# Nanobody design against Pirellulales HPr

The target was HPr from Pirellulales, a small phosphocarrier protein of the bacterial phosphotransferase system. The site covered two helices and neighbouring loops, with hydrophobic side chains set among charged ones.

Target sequence: MSSPAAQRVVVISDKDPLGLHIRPAEQFVRLAMKFPCEIEVVRESVRADGKSIMHMLTLGAEPGAQLRLEARGEEAEQALDALARFIENGFVLDQTEGQPPADAGGG

Starting nanobody sequence: QVQLVESGGGLVRTGGSLRLSCAASGSSSNFLVFKWYRQAPGLQREWIATIYSRGSPKYASSVEGRFTGSRENEETVYLYLNNLEPEDTAVYYCEVFDIDSLEDYWGQGTQVTVSS

Co-folded model of the target and the binder:
């Protein structure tokens, strides 16, 4: 990989005390898969395929962790804009945060 | 549950213009990525535009320069169809991916007919 077409540095929001755990990782991967470009996520020296939930979980990214998002190919910039916003907004949790969920079977 | 309603289709003459709209309801997700597709009679559904939460939309080469997408707000997008040609006749659909439900949702479609 000679050079990425786009990159962003983001910080895991402290709104989710578990960081990049299984649910946010799944959301990240599913959003990343809407774009045709290659996406990688780097934490310190660990590099993960942004379209692989297994890889993303290996990052062990806690709240406050700094991640570098890299994308190459078509729609790379747009993909990183979407993914960075997702991470920085605390994984776009339900707006009823702070109240018990009324519908556990949503979706 | 996200529901999409497309509107703005109709009959226009060659060279005319239309504005299509797509309104989502039933979810308050901030990360709705909207896509426009069309399906002409006897052809496969064709992607034509993607409207992101921010930044410039992306277009298929077949419509670039003639169609313009824009975002009104979190739940509503437009597709401006300019310099329409008979080959643009199709049912136009919008699709949204809702990150909260991890589902893709489609509207019922709106018919665009371009007469010579």
């Amino acid at each position: 990989m000679s050079s990425p077409a786009a990159q962003r540095v983001v910080v895991i929001s402290d709104k989710d005390p578990l960081g990049l755990h299984i649910r946010p990782a799944e959301q990240f991967v599913r959003l990343a898969m809407k774009f045709p470009c290659e996406i990688e996520v780097v934490r310190e020296s660990v590099r993960a395929d942004g379209k692989s939930i297994m890889h993303m979980l290996t990052l062990g990214a806690e709240p406050g962790a700094q991640l570098r998002l890299e994308a190459r190919g078509e729609e790379a910039e747009q993909a990183l804009d979407a993914l960075a916003r997702f991470i920085e907004n605390g994984f776009v949790l339900d707006q009823t945060e702070g109240q018990p969920p009324a519908d556990a079977g949503g979706g | 549950q996200v529901q999409l309603v497309e509107s703005g289709g109709g009959l226009v003459r060659t060279g005319g213009s239309l504005r299509l709209s797509c309104a989502a309801s039933g979810s308050s997700s901030n990360f709705l990525v909207f896509k426009w597709y069309r399906q002409a009679p006897g052809l496969q559904r064709e992607w034509i535009a993607t409207i992101y939460s921010r930044g410039s939309p992306k277009y298929a080469s077949s419509v670039e320069g003639r169609f313009t997408g824009s975002r009104e707000n979190e739940e509503t997008v437009y597709l401006y169809l300019n310099n329409l040609e008979p080959e643009d006749t199709a049912v136009y659909y919008c699709e949204v991916f809702d990150i909260d439900s991890l589902e893709d949702y489609w509207g019922q479609g709106t018919q665009v007919t371009v007469s010579s």

All structures and binding effects here were computed, and none was measured. A script made each candidate from the baseline, the best design so far, and its changes were discarded unless it became the new baseline. Changes always refer to the nanobody, which is numbered sequentially along its chain.

## CDR1 and CDR2 at the acidic loop and second helix

Phe31Arg + Tyr52Ser was predicted to make a much poorer binder. Phe31 had rested against the target's Arg85, Phe86 and Asn89, while Tyr52 had contacted target Phe35 and Gln78 and hydrogen-bonded to Glu75. The candidate had no reliable pose, perhaps because it lost both rings and put a positive charge near target Arg85.

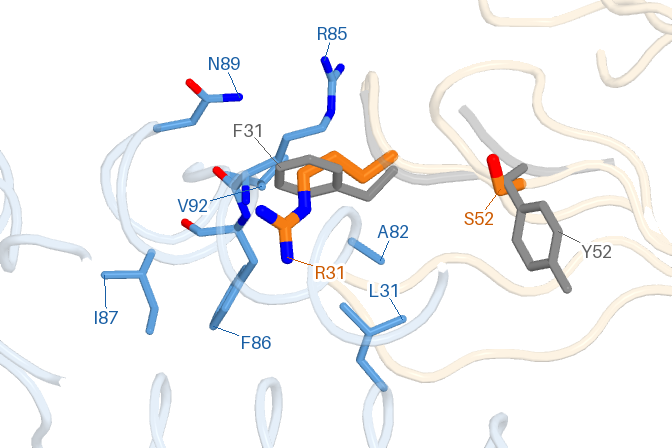
Phe31Arg + Tyr52Ser on the baseline pose near target Arg85, Phe86 and Asn89, with old side chains gray, new ones orange and target residues blue. Each close-up shows one of several predicted models, with close polar atoms joined by dashes; some don't hold up in repeat predictions, and the text doesn't count them.

Tyr52Phe + Lys58Tyr was computed to be detrimental to binding. It removed the hydroxyl available to target Glu75 and the charge that had paired with target Glu74. Either loss could have mattered, but no dependable pose emerged to tell them apart.

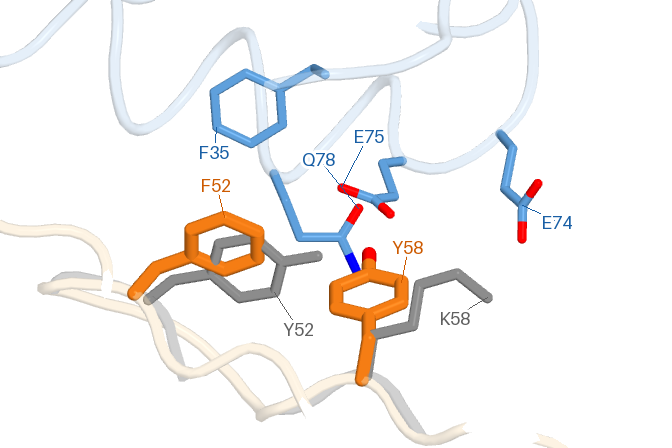
Tyr52Phe + Lys58Tyr on the baseline pose, with target Phe35, Glu74 and Glu75.

## CDR3 and its neighbours along the first helix

Under Val33Phe + Glu95Leu, the predicted interface became weaker. Val33 had only grazed target Leu31, and Glu95 had formed a salt bridge with target Lys34. Leucine could not keep that bridge and the ring may have been too bulky, though the new placement was uncertain.

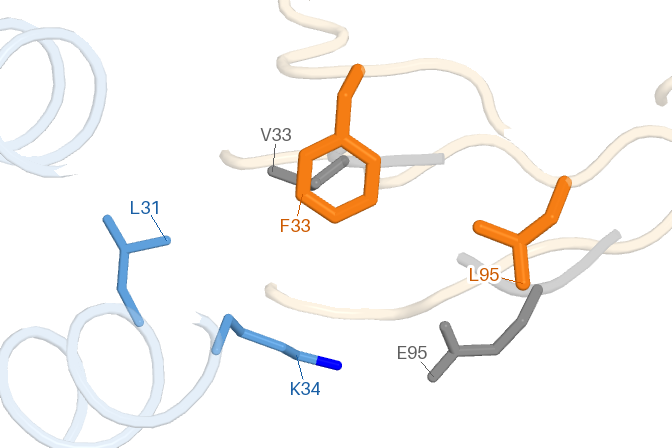
Val33Phe + Glu95Leu beside target Leu31 and Lys34.

The Ser53Met + Ile99Phe candidate sharply reduced predicted binding. Ser53 had hardly reached target Arg85, whereas Ile99 had nestled against target Gln27, Leu31 and Phe86, with a backbone hydrogen bond to Gln27. The model found no convincing pose, possibly because a rigid ring did not fit that patch.

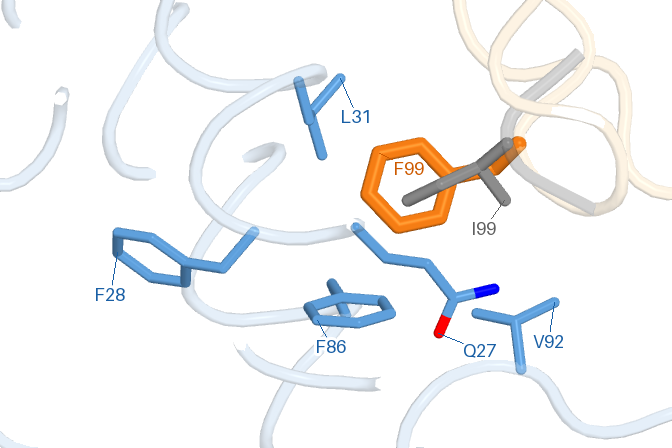
Ile99Phe on the baseline pose, with target Gln27, Leu31 and Phe86.

Val33Leu + Asp100Glu greatly strengthened predicted binding and became the baseline. Leu33 packed against target Lys34 and Phe35, where valine had made little contact. Glu100 kept the backbone hydrogen bond to target Arg23 and also reached target Gln95. Extra length at either position plausibly improved the packing, although the binder's Glu95 lost its bridge to target Lys34.

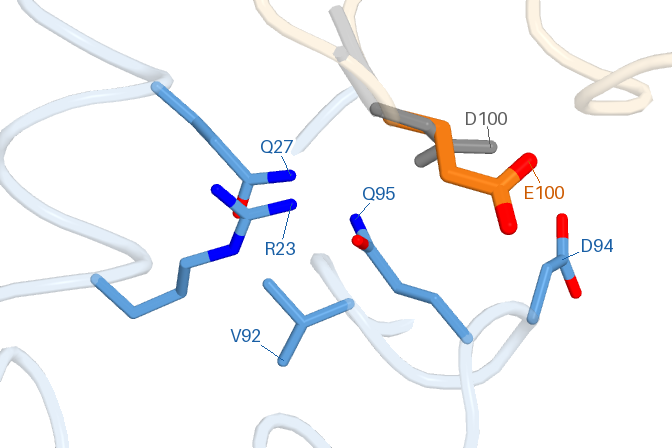
Asp100Glu with target Arg23, Gln27 and Gln95.

Leu33Trp + Leu102Ile was predicted to leave a far poorer binder, with no trustworthy pose. Tryptophan may have overfilled Leu33's place beside target Lys34 and Phe35. Leu102 had lain along target Glu26, Gln27 and Arg30, its backbone hydrogen-bonded to Arg30, and isoleucine's earlier branch could have disturbed that fit.

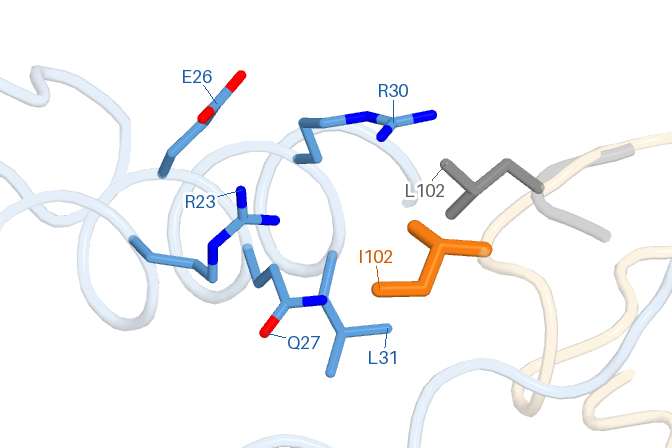
Leu102Ile with target Glu26, Gln27 and Arg30.

For modelled binding, Ile99His + Leu102Trp was strongly detrimental. Both aliphatic side chains had flanked target Gln27, and both became rings. The pose was unresolved, but a polar histidine seemed ill suited to target Leu31 and Phe86.

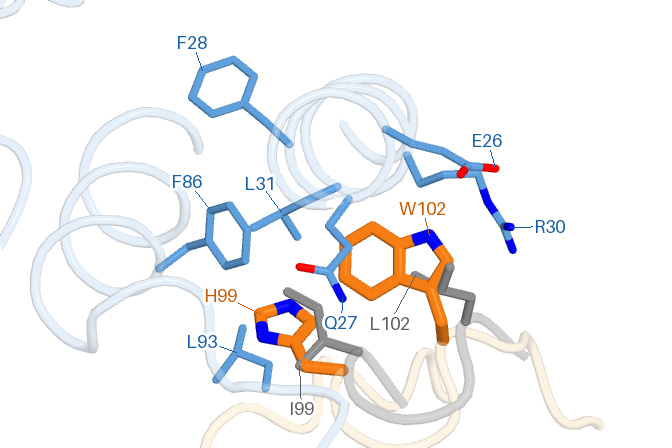
Ile99His + Leu102Trp with target Gln27, Arg30, Leu31 and Phe86.

With Arg54Tyr + Leu102Tyr, the computed interface became much weaker. The candidate gave up Arg54's salt bridge to target Asp81 and put a ring where Leu102 had met the first helix. It could not be placed reliably, so the two effects stayed entangled.

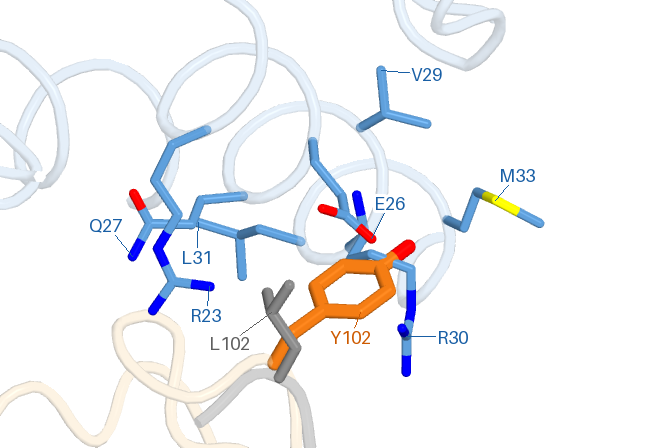
Leu102Tyr on the baseline pose, with target Glu26, Gln27 and Arg30.

Leu33Lys + Phe97Trp cut predicted binding substantially. Lysine brought a positive charge to Leu33's spot beside target Lys34, and tryptophan enlarged a ring that had sat against target Arg30, Leu31 and Lys34. Repulsion and crowding were both plausible, with no firm pose to check.

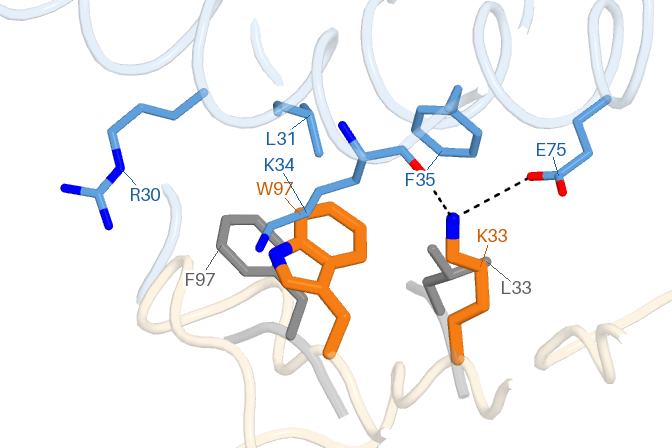
Leu33Lys + Phe97Trp with target Arg30, Leu31, Lys34 and Phe35.

Glu100Gln + Leu102Tyr greatly weakened modelled binding and gave no settled pose. Glu100 had hydrogen-bonded to target Arg23 through its backbone, which glutamine could also do in principle. Suspicion therefore fell more on the repeated loss of Leu102, though the lost charge may have contributed.

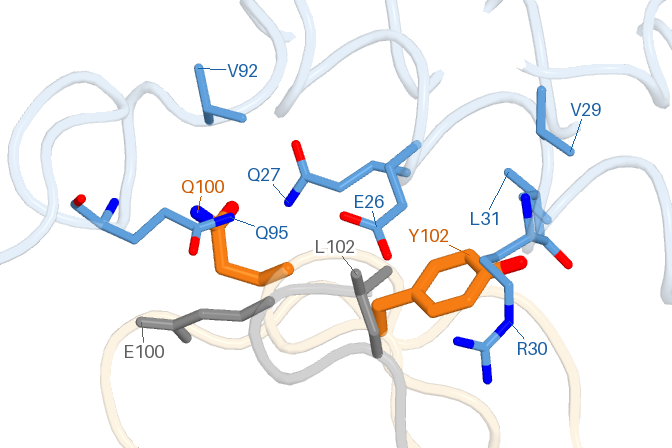
Glu100Gln + Leu102Tyr on the baseline pose, with target Gln27, Arg30 and Gln95.

## Contacts spanning both helices

Tyr52Arg + Ile99Leu was predicted to make a much poorer binder. The nanobody adopted a different pose, in which Arg52 formed a salt bridge with target Glu75, hydrogen-bonded to the Lys34 backbone and touched Pro36. Leu99 left target Gln27, Leu31 and Phe86 for Phe35 and a backbone hydrogen bond to Arg85. The new contacts apparently did not make up for displacing CDR3.

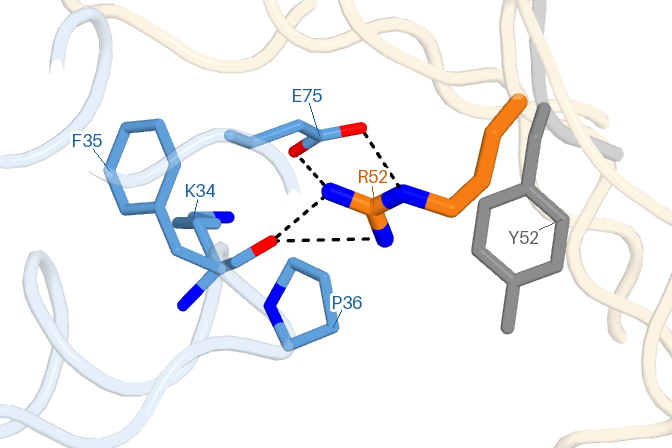
Tyr52Arg with target Lys34, Pro36 and Glu75, the old binder laid onto the new pose.

Leu33Val + Ile99Asn was computed to be highly detrimental. It shortened the side chain that had reached target Lys34 and Phe35 and put an amide at the patch around target Leu31 and Phe86. Lost hydrophobic packing was a likely cause, although the pose was uncertain.

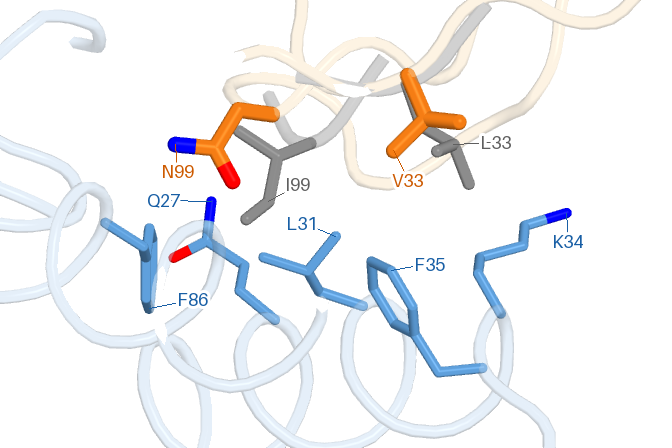
Leu33Val + Ile99Asn on the baseline pose, with target Leu31, Lys34, Phe35 and Phe86.

Under Leu33Trp + Leu102His, the predicted interface became far weaker. Rings replaced the leucines that had met target Phe35 and Arg30, respectively, and no credible pose remained. Both sites may have needed leucine's shape.

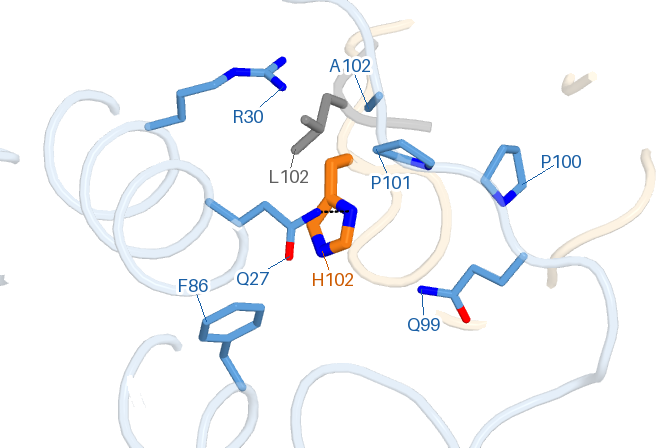
Leu102His with target Gln27, Arg30 and Phe86.

The Arg54Asn + Glu95Trp candidate reduced modelled binding by a wide margin. Asparagine could not sustain Arg54's salt bridge to target Asp81. Glu95 had only brushed target Lys34 in this baseline, but tryptophan added considerable bulk there. No dependable pose showed which mattered more.

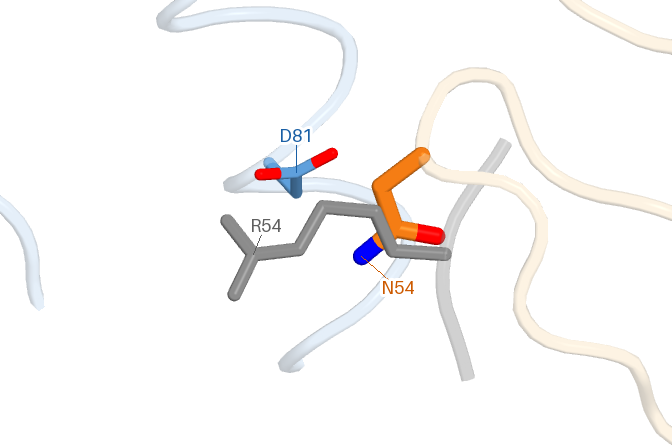
Arg54Asn with target Asp81.

## The second helix and the C-terminal loop

Ser29His + Lys58Tyr strengthened predicted binding and became the baseline. His29 made no stable contact where serine had hydrogen-bonded to target Asp94, and Tyr58 lay against target Glu74 and Glu75 without lysine's salt bridge. These local losses did not explain the gain, which may have come from a shift in pose. The binder's Lys35 gained a hydrogen bond to the target Lys34 backbone, Glu95 recovered its bridge to that lysine, and Ile99 reached target Leu93. The binder's own Glu74 lost a bridge to target Arg85.

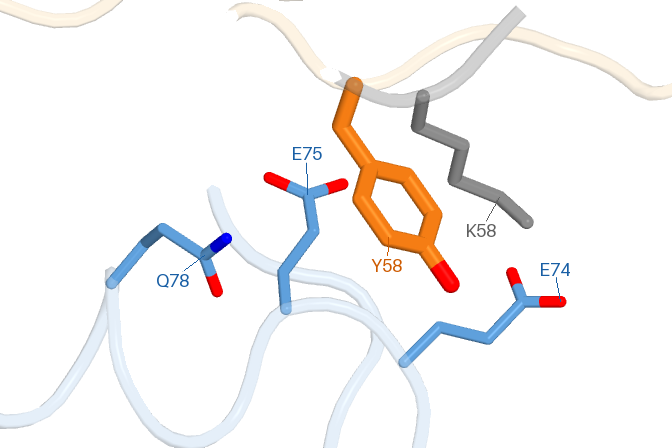
Lys58Tyr with target Glu74, Glu75 and Gln78.

Phe31Tyr + Lys35Asp was predicted to leave a far poorer binder, without a reliable pose. Phe31 had sat among target Leu31, Ala82 and Leu93, a nonpolar setting that may not have accepted a hydroxyl. Aspartate could not donate Lys35's hydrogen bond to the target Lys34 backbone.

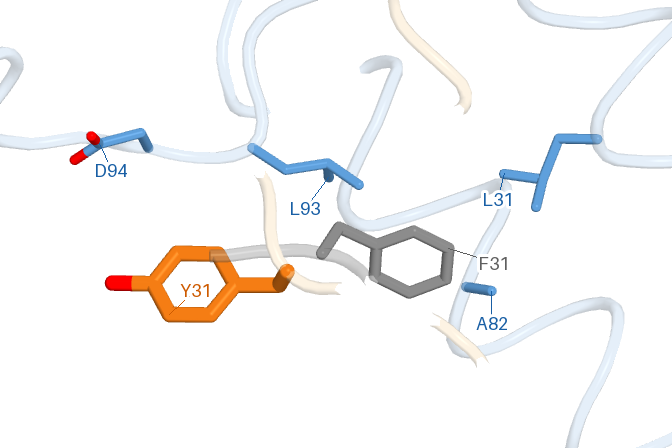
Phe31Tyr on the baseline pose, with target Leu31, Ala82 and Leu93.

For predicted binding, Tyr52Ile + Ile99Leu was beneficial, and it became the baseline. The pose shifted, and Ile52 packed against target Asp81 and Ala82 in place of tyrosine's contacts with Phe35, Glu75 and Gln78. Leu99 kept all of isoleucine's partners, suggesting that its earlier displacement owed more to Arg52. The binder's Asn30 and Phe31 reached target Val92, and Asn30 made a backbone hydrogen bond with the Leu93 backbone. Arg54 also moved away from target Arg85, probably easing repulsion.

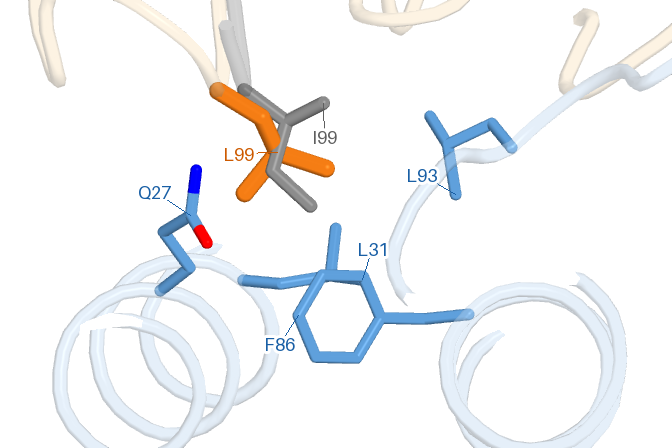
Ile99Leu with target Gln27, Leu31, Phe86 and Leu93.

With Arg54Asn + Phe97Glu, the computed interface became much weaker and the pose uncertain. Arg54 had by then been bridging to target Asp94 and hydrogen-bonding to the Thr96 backbone. Glutamate might have complemented target Arg30 and Lys34, but it could not reproduce Phe97's packing against them and Leu31.

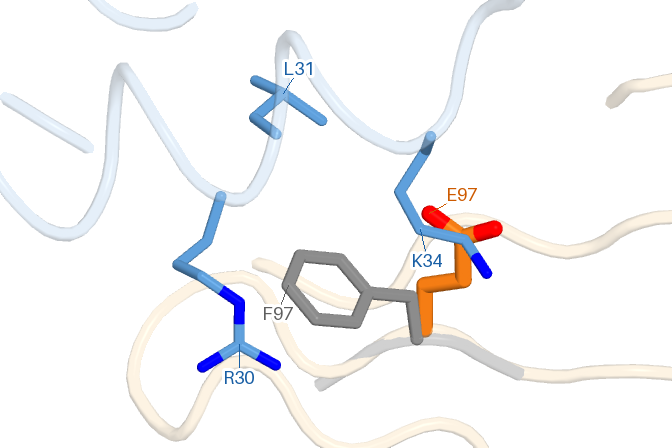
Phe97Glu on the baseline pose, with target Arg30, Leu31 and Lys34.

Phe31Arg + Ile52Leu reduced predicted binding severely. Arginine replaced the ring against target Val92, and leucine altered the branching against target Asp81 and Ala82. The added charge seemed the likelier problem, but no firm pose supported that reading.

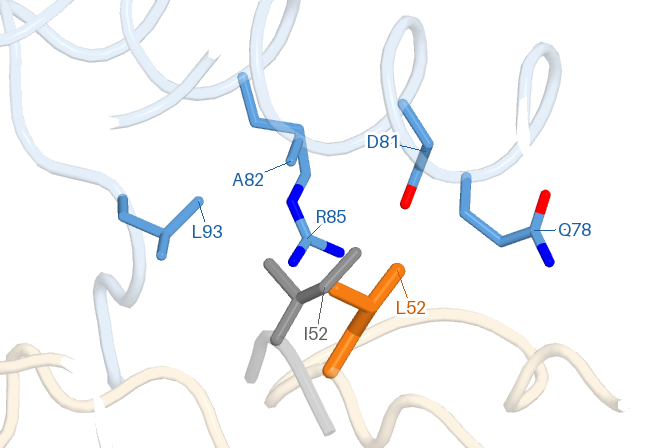
Ile52Leu with target Asp81, Ala82 and Arg85.

## The whole interface

The best design carried Ser29His + Val33Leu + Tyr52Ile + Lys58Tyr + Ile99Leu + Asp100Glu. It had a confidently modelled interface and was predicted to bind far better than the start.

Final sequence: QVQLVESGGGLVRTGGSLRLSCAASGSSHNFLLFKWYRQAPGLQREWIATIISRGSPYYASSVEGRFTGSRENEETVYLYLNNLEPEDTAVYYCEVFDLESLEDYWGQGTQVTVSS

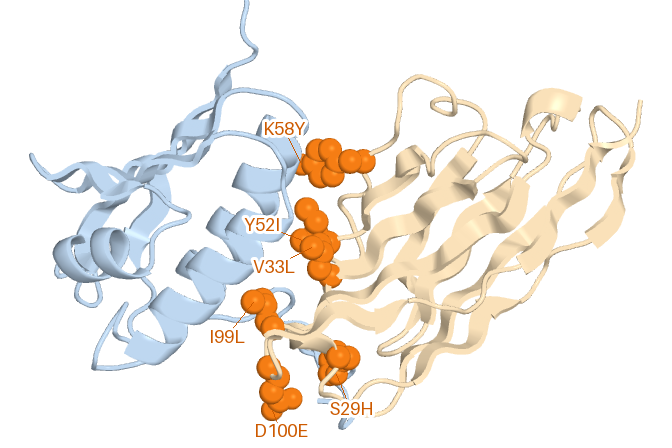
The final complex, with the target pale blue, the binder pale orange and changed side chains as orange spheres.

Changes always came in pairs, so preferences at single positions remained inferences. Along the target's first helix, the predictions favored leucine at binder positions 33 and 102, phenylalanine at 97, and leucine or isoleucine at 99 against target Leu31 and Phe86. They also favored acidic residues at binder positions 95 and 104 around target Lys34, with Lys35 bonding to its backbone, and the backbone of Glu100 meeting target Arg23.

At the second helix, the favored design set Ile52 against target Ala82 and Tyr58 along target Glu77, Gln78 and Asp81, hydrogen-bonding to the last. Binder Ser53 and Ser56 hydrogen-bonded to target Arg85. At the C-terminal loop, Phe31 met target Val92 and Arg54 paired with target Asp94.

The predictions disfavored candidates with rings at binder positions 33, 99 or 102, polar residues at 99, or any tested replacement of Phe31, Arg54 or Phe97. A new salt bridge was not enough when CDR3 lost its hydrophobic seat.